The starting design was a 63-residue minibinder with two helices, set against a mostly helical region of its target, a Pseudomonas protein annotated as a peptide ABC transporter substrate-binding protein.

Target sequence: MTWSAEQQRLSEEAATWHLRLQAEDCSAAERDAFNAWCAQDPRHLAEYQAIETLWGLAGHLPPTPAQFRPRLRRRRLLRLSCALATCCGLWLAGWYGGLLPSSVRYYGATAGMQQISLPDGSQVSLNTHTSLFYGDFIDRRDLYLPAGQAFFEVHHDRFHPFTVKTRQGEIRVTGTRFDVWNTGNDLIVTVAEGRVRVTPEGRTQVVELTAGMQARYLAGHGPEIRHTDVQALLAWRQGQLVLDGQSLGEVLPLIGRYLERDVRVADAQAAAMRPGGIYSVAALEKLLYQLPKILPVEVTTQQDGSVLVASRYKAL

Starting binder sequence: SLVERMARRVFALAFAWSRFPEAELERQAREGPDTEPARRRSRQLDRDLEKIMALMARVDSLQ

In silico complex, binder last:
Amino acid sequence: MTWSAEQQRLSEEAATWHLRLQAEDCSAAERDAFNAWCAQDPRHLAEYQAIETLWGLAGHLPPTPAQFRPRLRRRRLLRLSCALATCCGLWLAGWYGGLLPSSVRYYGATAGMQQISLPDGSQVSLNTHTSLFYGDFIDRRDLYLPAGQAFFEVHHDRFHPFTVKTRQGEIRVTGTRFDVWNTGNDLIVTVAEGRVRVTPEGRTQVVELTAGMQARYLAGHGPEIRHTDVQALLAWRQGQLVLDGQSLGEVLPLIGRYLERDVRVADAQAAAMRPGGIYSVAALEKLLYQLPKILPVEVTTQQDGSVLVASRYKAL
Amino acid sequence: SLVERMARRVFALAFAWSRFPEAELERQAREGPDTEPARRRSRQLDRDLEKIMALMARVDSLQ
Repeated sequence: MTWSAEQQRLSEEAATWHLRLQAEDCSAAERDAFNAWCAQDPRHLAEYQAIETLWGLAGHLPPTPAQFRPRLRRRRLLRLSCALATCCGLWLAGWYGGLLPSSVRYYGATAGMQQISLPDGSQVSLNTHTSLFYGDFIDRRDLYLPAGQAFFEVHHDRFHPFTVKTRQGEIRVTGTRFDVWNTGNDLIVTVAEGRVRVTPEGRTQVVELTAGMQARYLAGHGPEIRHTDVQALLAWRQGQLVLDGQSLGEVLPLIGRYLERDVRVADAQAAAMRPGGIYSVAALEKLLYQLPKILPVEVTTQQDGSVLVASRYKAL
Repeated sequence: SLVERMARRVFALAFAWSRFPEAELERQAREGPDTEPARRRSRQLDRDLEKIMALMARVDSLQ
């Protein structure tokens, strides 16, 4: 079991607000501050409501047995110690076998690409709509990439392996330059320099990749291992999209992310087509509507704003 | 998972409760110009602890 530092901090802030607001002496200024805190981020109110629901459940639980507690205030200090020890035990049980990190950091890129430096000296380029959580442990470096694309230049440290965790598997390195693209359904790992070990979710078989290699886990199937032009694949760091051998089925979801639109491929014929060229990310909407000029496809904008790309033969 | 999210939130409640500045509350309850507000807060803190401990026991039973 793992929690991000941001998730934990959000829960702690929401719990603090919940306990404050339960007090009869909660001031109007405190309520105004709570409302401002809720307005900062929709997740703040959502977490507060989840804690409020959980608190309501406590009213239906059986009380703890046997009230042997002394009435003195010193026994309140003992209760605090016992409660803290119980919380620590439950918290450590949730983190058991993974050891606690010395620090946890959140990094996110929503509108554009971002270059970040991790506490270990590693450099990470985040593509748009990409977030990650980094944990620095005594014996390892763990990073969770729930969705998006990032290029990692990992500081070499043989004694602290660097692991990128995704829903589809784990990517383990000790000092490598590599790209991870997690689309939600697909995991694509590309190695620019060094060695990368990929362990798919639910398997013990390790796939080892070296420079120029790519492992592709599509729709839970794979891996498909191939060699690719790594420099072309990494052009996104300079605001460019290089199309060289990628299928339309691979590329259109990425274009949709840049455009903040749902872009889909209607059929397997269209999905298998392989466009070429170098395009600015800023010009991707133009590229999308110019596809019929270079491929036998039709591009249709639906009433909900989504874009459907279909083979022209199917339109006949 | 649901149990994992529940555990996180219960831990957050316990941490928020434990950070309460009890020493200042005890001082206000002994020495303040009006001791009743501090005593009311102290009693509420005890009730909140009982709820938190019940939630911890429930989380432990589900793991």

All structures and outcomes here are model predictions, and experiments might show different effects on binding.

On the binder's first helix, Leu13 nestled among the target's Ala15, Leu19, Ile51 and Trp55, while Arg8 and Arg9 formed salt bridges with the target's Glu47. The second helix ran along the target's Leu54, Trp55, Ala58 and Leu61. Each mutant was built on the best design so far, called the template, and compared with it.

The first mutant combined D48Q and R58F on the second helix, where Asp48 had rested against the target's Trp55 and Arg58 against its Leu61. With this pair, the predicted result was an improvement in binding, and the mutant became the template. Gln48 kept the Trp55 contact, reached the target's Leu19, and hydrogen-bonded to both the Leu19 backbone and the target's Gln22. Phe58 lay against the target's Leu57 as well as Leu61. The binder shifted, giving up a salt bridge from its Arg41 to the target's Asp25. Both mutations removed a charge from beside nonpolar surface, which plausibly helped, but neither could be credited alone.

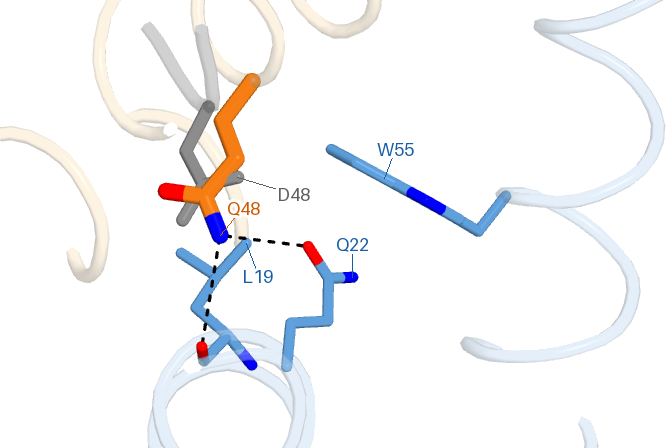
D48Q is shown with the old side chain in gray, the new one in orange, and the target's Leu19, Gln22 and Trp55 in blue. Each close-up shows one of several predicted models, with close polar atoms joined by dashes; the text goes by what most predictions agree on, which may be fewer bonds.

F58M replaced the ring that had just settled on the target's Leu57 and Leu61. Versus the template, this mutant was predicted to be about an equally good binder, and it was not kept. Met58 touched only Leu61, and the pose moved. A flexible hydrophobic side chain could apparently stand in for an aromatic one here.

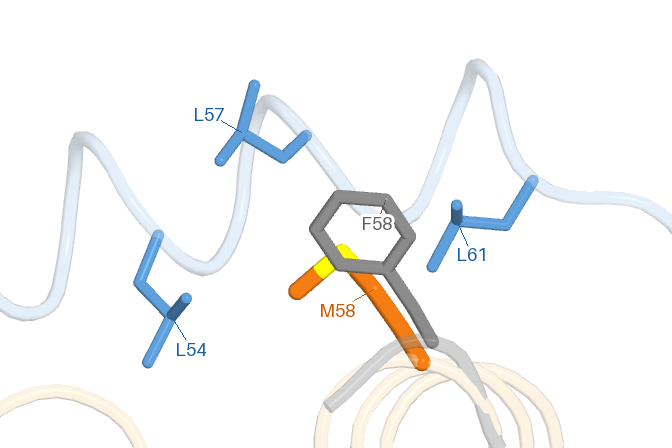
F58M is shown with the target's Leu54, Leu57 and Leu61.

Next came F15R with M56F. Phe15, on the first helix, had touched the target's Glu12 and Cys88, and Met56, on the second, its Trp91. Once these mutations were made, the modelled interaction stayed at about the template's strength, so neither was carried forward. In a shifted pose, Arg15 formed a salt bridge with Glu12, while Phe56 found no lasting partner. A gain at one position may have offset a loss at the other, or both may have mattered little.

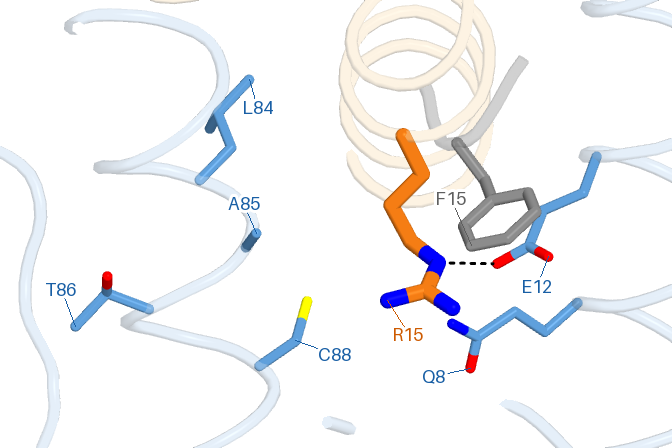
F15R is shown with target residues including Gln8, Glu12 and Cys88.

F15K changed only Phe15, the neighbor of the target's Glu12 and Cys88. This mutant was predicted to be a stronger binder than the template and took its place. Lys15 let go of Cys88 but lay along Glu12 and formed a salt bridge with it. A positive charge probably suited that acidic neighbor better than a ring did. Arginine had made the same bridge without a net gain, so either M56F had masked its benefit or lysine fitted better.

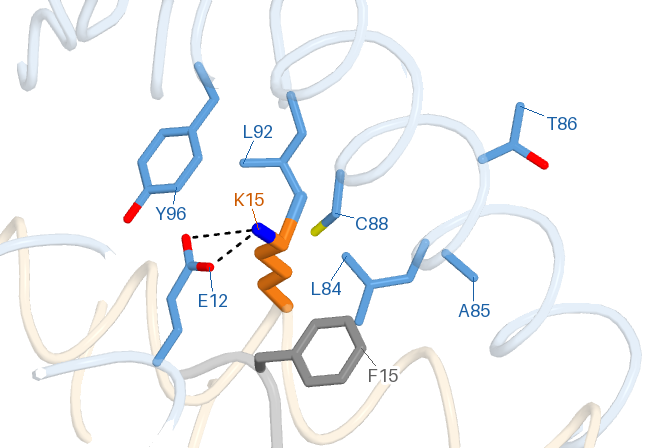
F15K is shown with target residues including Glu12, Cys88 and Leu92.

R5F altered a first-helix arginine that leaned on the target's Trp3. Predicted binding after this mutation was essentially unchanged, and the template stayed. Phe5 held on to Trp3 and also touched the target's Met1. Both arginine and phenylalanine can lie flat against a tryptophan, which may explain why they were interchangeable.

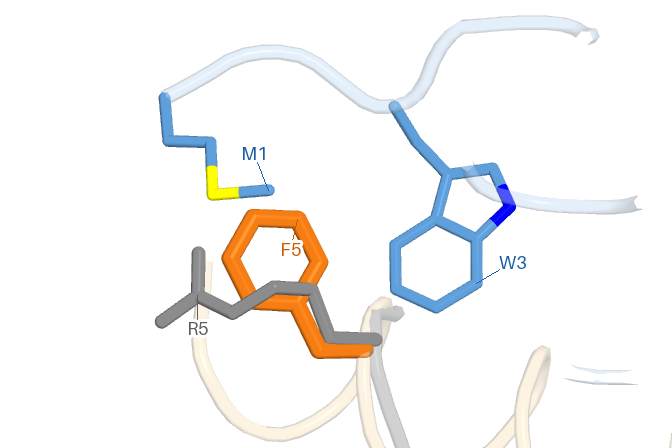
R5F is shown with the target's Met1 and Trp3, the old binder laid onto the new pose.

P21Y and M53E were made together. Pro21, on the first helix, had touched the target's Ser81, and Met53, on the second, only grazed its Thr64. The computed interaction gained strength over the template, and both mutations were carried forward. Tyr21 had no consistent target contact, and Glu53 merely brushed the target's Thr64 and Ala66, although the binder's Phe20 reached the target's Thr16 as the pose adjusted. These contacts did little to explain the gain. Removing a proline may have favored the helix, but the mutations were never tested apart.

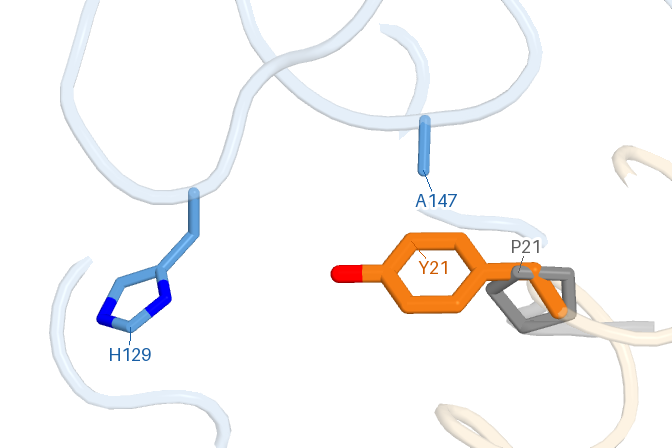
P21Y is shown with the target's His129 and Ala147, the old binder laid onto the new pose.

L55F enlarged a second-helix leucine that sat against the target's Leu54 and Ala58. The predicted result was a large loss of binding, and the mutant was dropped. Phe55 added contacts with the target's Leu57 and Leu61, but the binder moved and its Phe58 lost Leu57. The binder's Val3 and Gln63 also came away from the target's Trp95. The ring probably crowded a space that leucine already filled. A residue can touch more of the target while the whole binder fits less well.

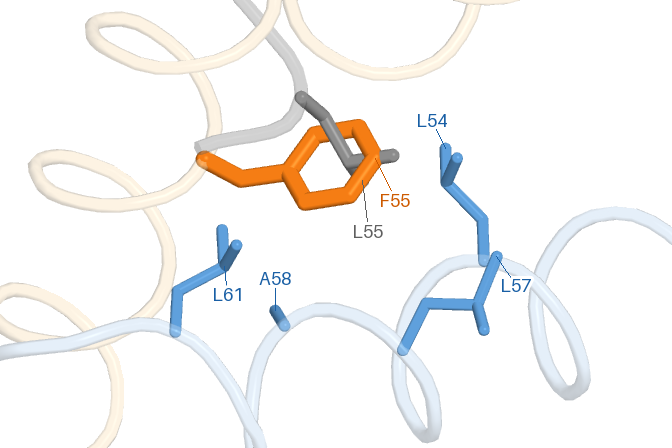
L55F is shown with the target's Leu54, Leu57, Ala58 and Leu61.

R40E reversed the charge of a second-helix arginine that formed a salt bridge with the target's Glu24. Versus the template, the mutant was predicted to bind about equally well, and it was not adopted. Glu40 now sat near a like charge, and in the shifted pose the binder lost its Val3 and Gln63 contacts with the target's Trp95, along with that between its Met6 and the target's Leu54. The salt bridge seemed to contribute little, perhaps because water screened it, and the Trp95 contacts appeared dispensable too.

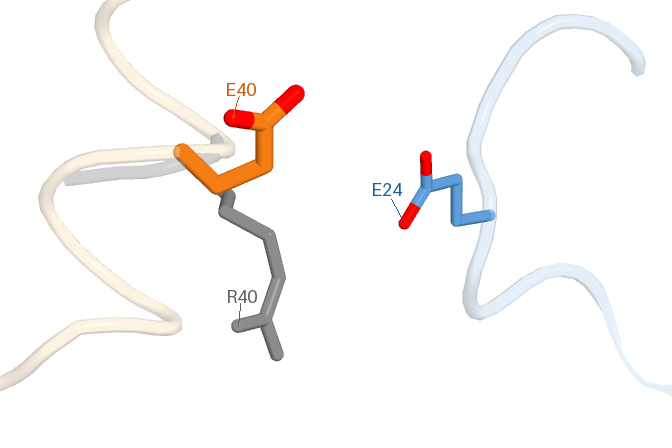
R40E is shown with the target's Glu24, the old binder laid onto the new pose.

A12Q lengthened a first-helix alanine facing the target's Ser11 and Glu12. Once it was made, the modelled interaction was undermined, so alanine stayed. Gln12 touched the same target residues, but the binder was displaced, gaining a salt bridge from its Arg19 to the target's Glu12 and slipping off the target's Trp95. The helices likely approached too closely here to accommodate a long side chain.

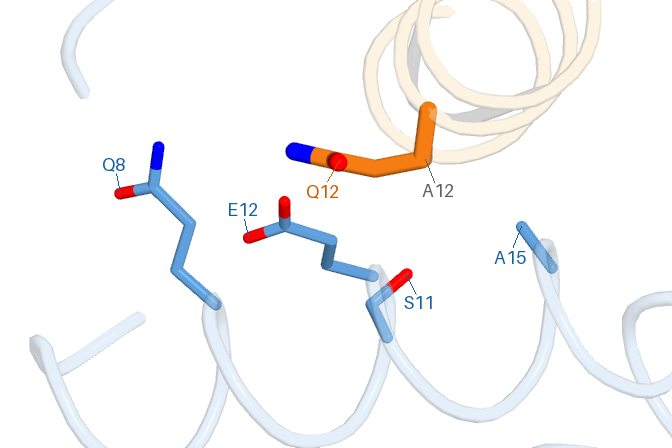
A12Q is shown with the target's Gln8, Ser11, Glu12 and Ala15, the old binder laid onto the new pose.

E4W changed a glutamate near the start of the first helix that lay against the target's Trp95 and Leu100. This mutant was predicted to be a weaker binder than the template and was set aside. Trp4 kept Leu100 but traded Trp95 for the target's Trp91. The binder's Arg5 and Arg9 both lost the target's Trp3, and new contacts, including a salt bridge from the binder's Glu26 to the target's Arg167, did not compensate. The bulky ring may have levered this end of the helix out of place.

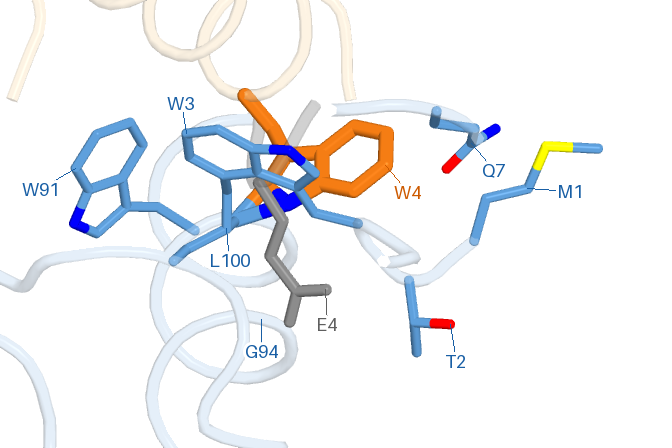
E4W is shown with target residues including Trp3, Trp91 and Leu100.

F20L replaced a first-helix ring that spanned the target's Thr16, Leu19 and Arg20. Predicted binding after this mutation was reduced, and the template was retained. Leu20 still met Leu19 and Arg20 but no longer reached Thr16, and the pose shifted. The broad, flat ring probably covered this stretch of target helix better than a branched side chain could.

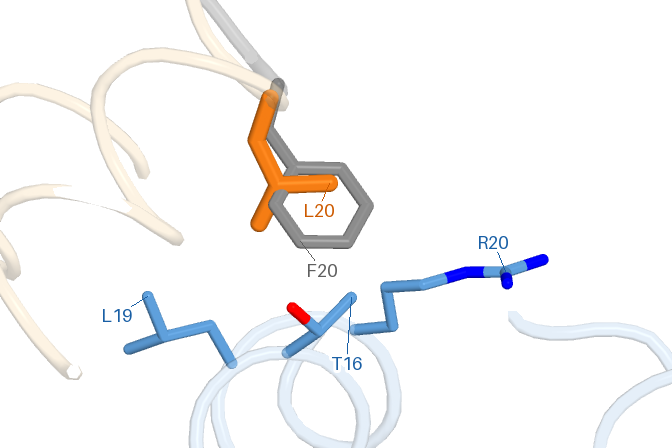
F20L is shown with the target's Thr16, Leu19 and Arg20.

Q48V was paired with Q63Y. Gln48 had touched the target's Leu19 and Trp55 and hydrogen-bonded to its Gln22, while Gln63, at the binder's tail, had rested on the target's Trp95. The computed interaction lost strength against the template, and neither mutation was kept. Val48 preserved the nonpolar contacts but could not make the hydrogen bond, and Tyr63 moved to the target's Trp91 and Leu100 as the binder shifted. The missing bond was a plausible cause, as was valine's poor helix propensity, but the tyrosine could also have been responsible.

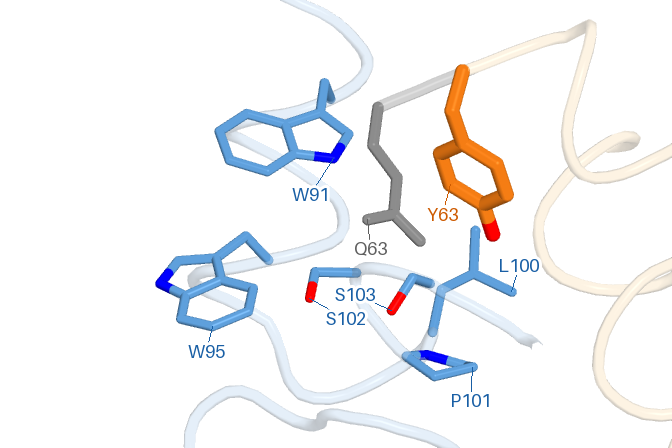
Q63Y is shown with target residues including Trp91, Trp95 and Leu100.

F58S put a small polar residue in place of the ring lying on the target's Leu57 and Leu61. The predicted result was a large loss of binding, so phenylalanine stayed. Ser58 scarcely reached Leu61, and the pose changed. Since methionine had been tolerated, this position seemed to need hydrophobic bulk more than aromaticity.

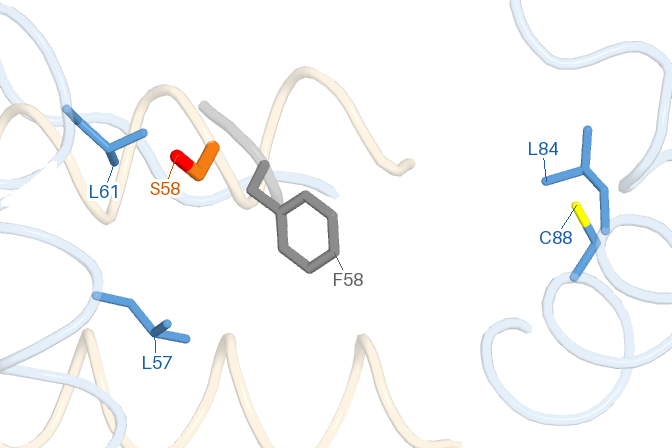
F58S is shown with target residues including Leu57 and Leu61.

K15S and E22R were combined on the first helix. Lys15 had formed the salt bridge with the target's Glu12, whereas Glu22 had no regular target contact. Versus the template, this mutant was predicted to be a much weaker binder, and it was discarded. Ser15 only grazed the target's Glu12 and Tyr144, and Arg22 found no stable partner. The helix shifted, with the binder's Arg5 leaving the target's Trp3 and its Met6 leaving Leu54. Losing the salt bridge was the likelier cause, given the earlier gain from F15K, though an effect of E22R could not be excluded.

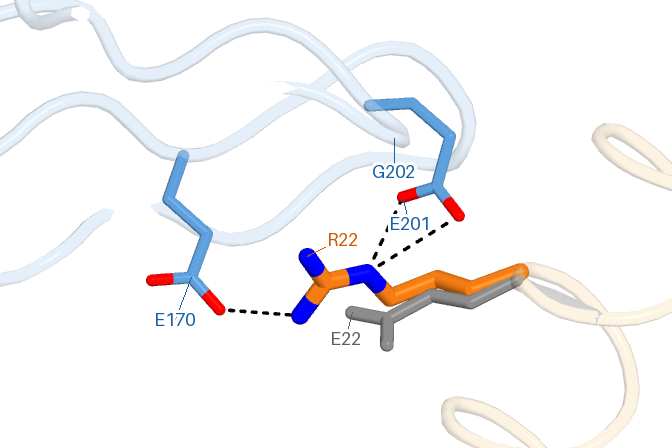
E22R is shown with the target's Glu170, Glu201 and Gly202, the old binder laid onto the new pose.

The best design overall was the template that emerged from the sixth mutant, carrying F15K, P21Y, D48Q, M53E and R58F. It was predicted to bind far better than the starting design, and its interface was modelled with confidence.

Final binder sequence: SLVERMARRVFALAKAWSRFYEAELERQAREGPDTEPARRRSRQLDRQLEKIEALMAFVDSLQ

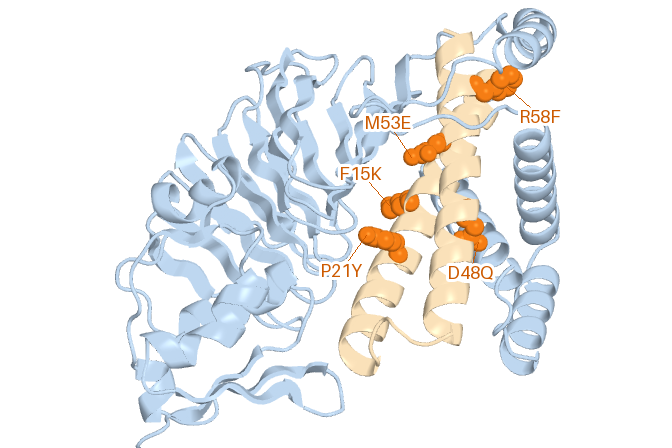
The final complex is shown with the target in pale blue, the binder in pale orange, and the side chains that differ from the start as orange spheres.

Against this target, the predictions favored well-sized hydrophobic side chains along the surface formed by its Leu54, Leu57, Ala58 and Leu61: leucine at binder position 55, and phenylalanine or methionine at 58. On the first helix they favored a small residue at 12, lysine at 15 to pair with the target's Glu12, and phenylalanine at 20 over the target's Thr16, Leu19 and Arg20. Glutamine at 48, hydrogen-bonded to the target's Gln22, appeared useful, although it was only ever changed in combination. The binder's Leu13 and Arg9 remained in the interface, at a hydrophobic patch and the target's Glu47 respectively, but were never varied.

Binder positions 5 and 40 tolerated the mutations tried. The predictions argued against added bulk at 4, 12 or 55, a smaller side chain at 20, and serine at 58 or, less certainly, at 15.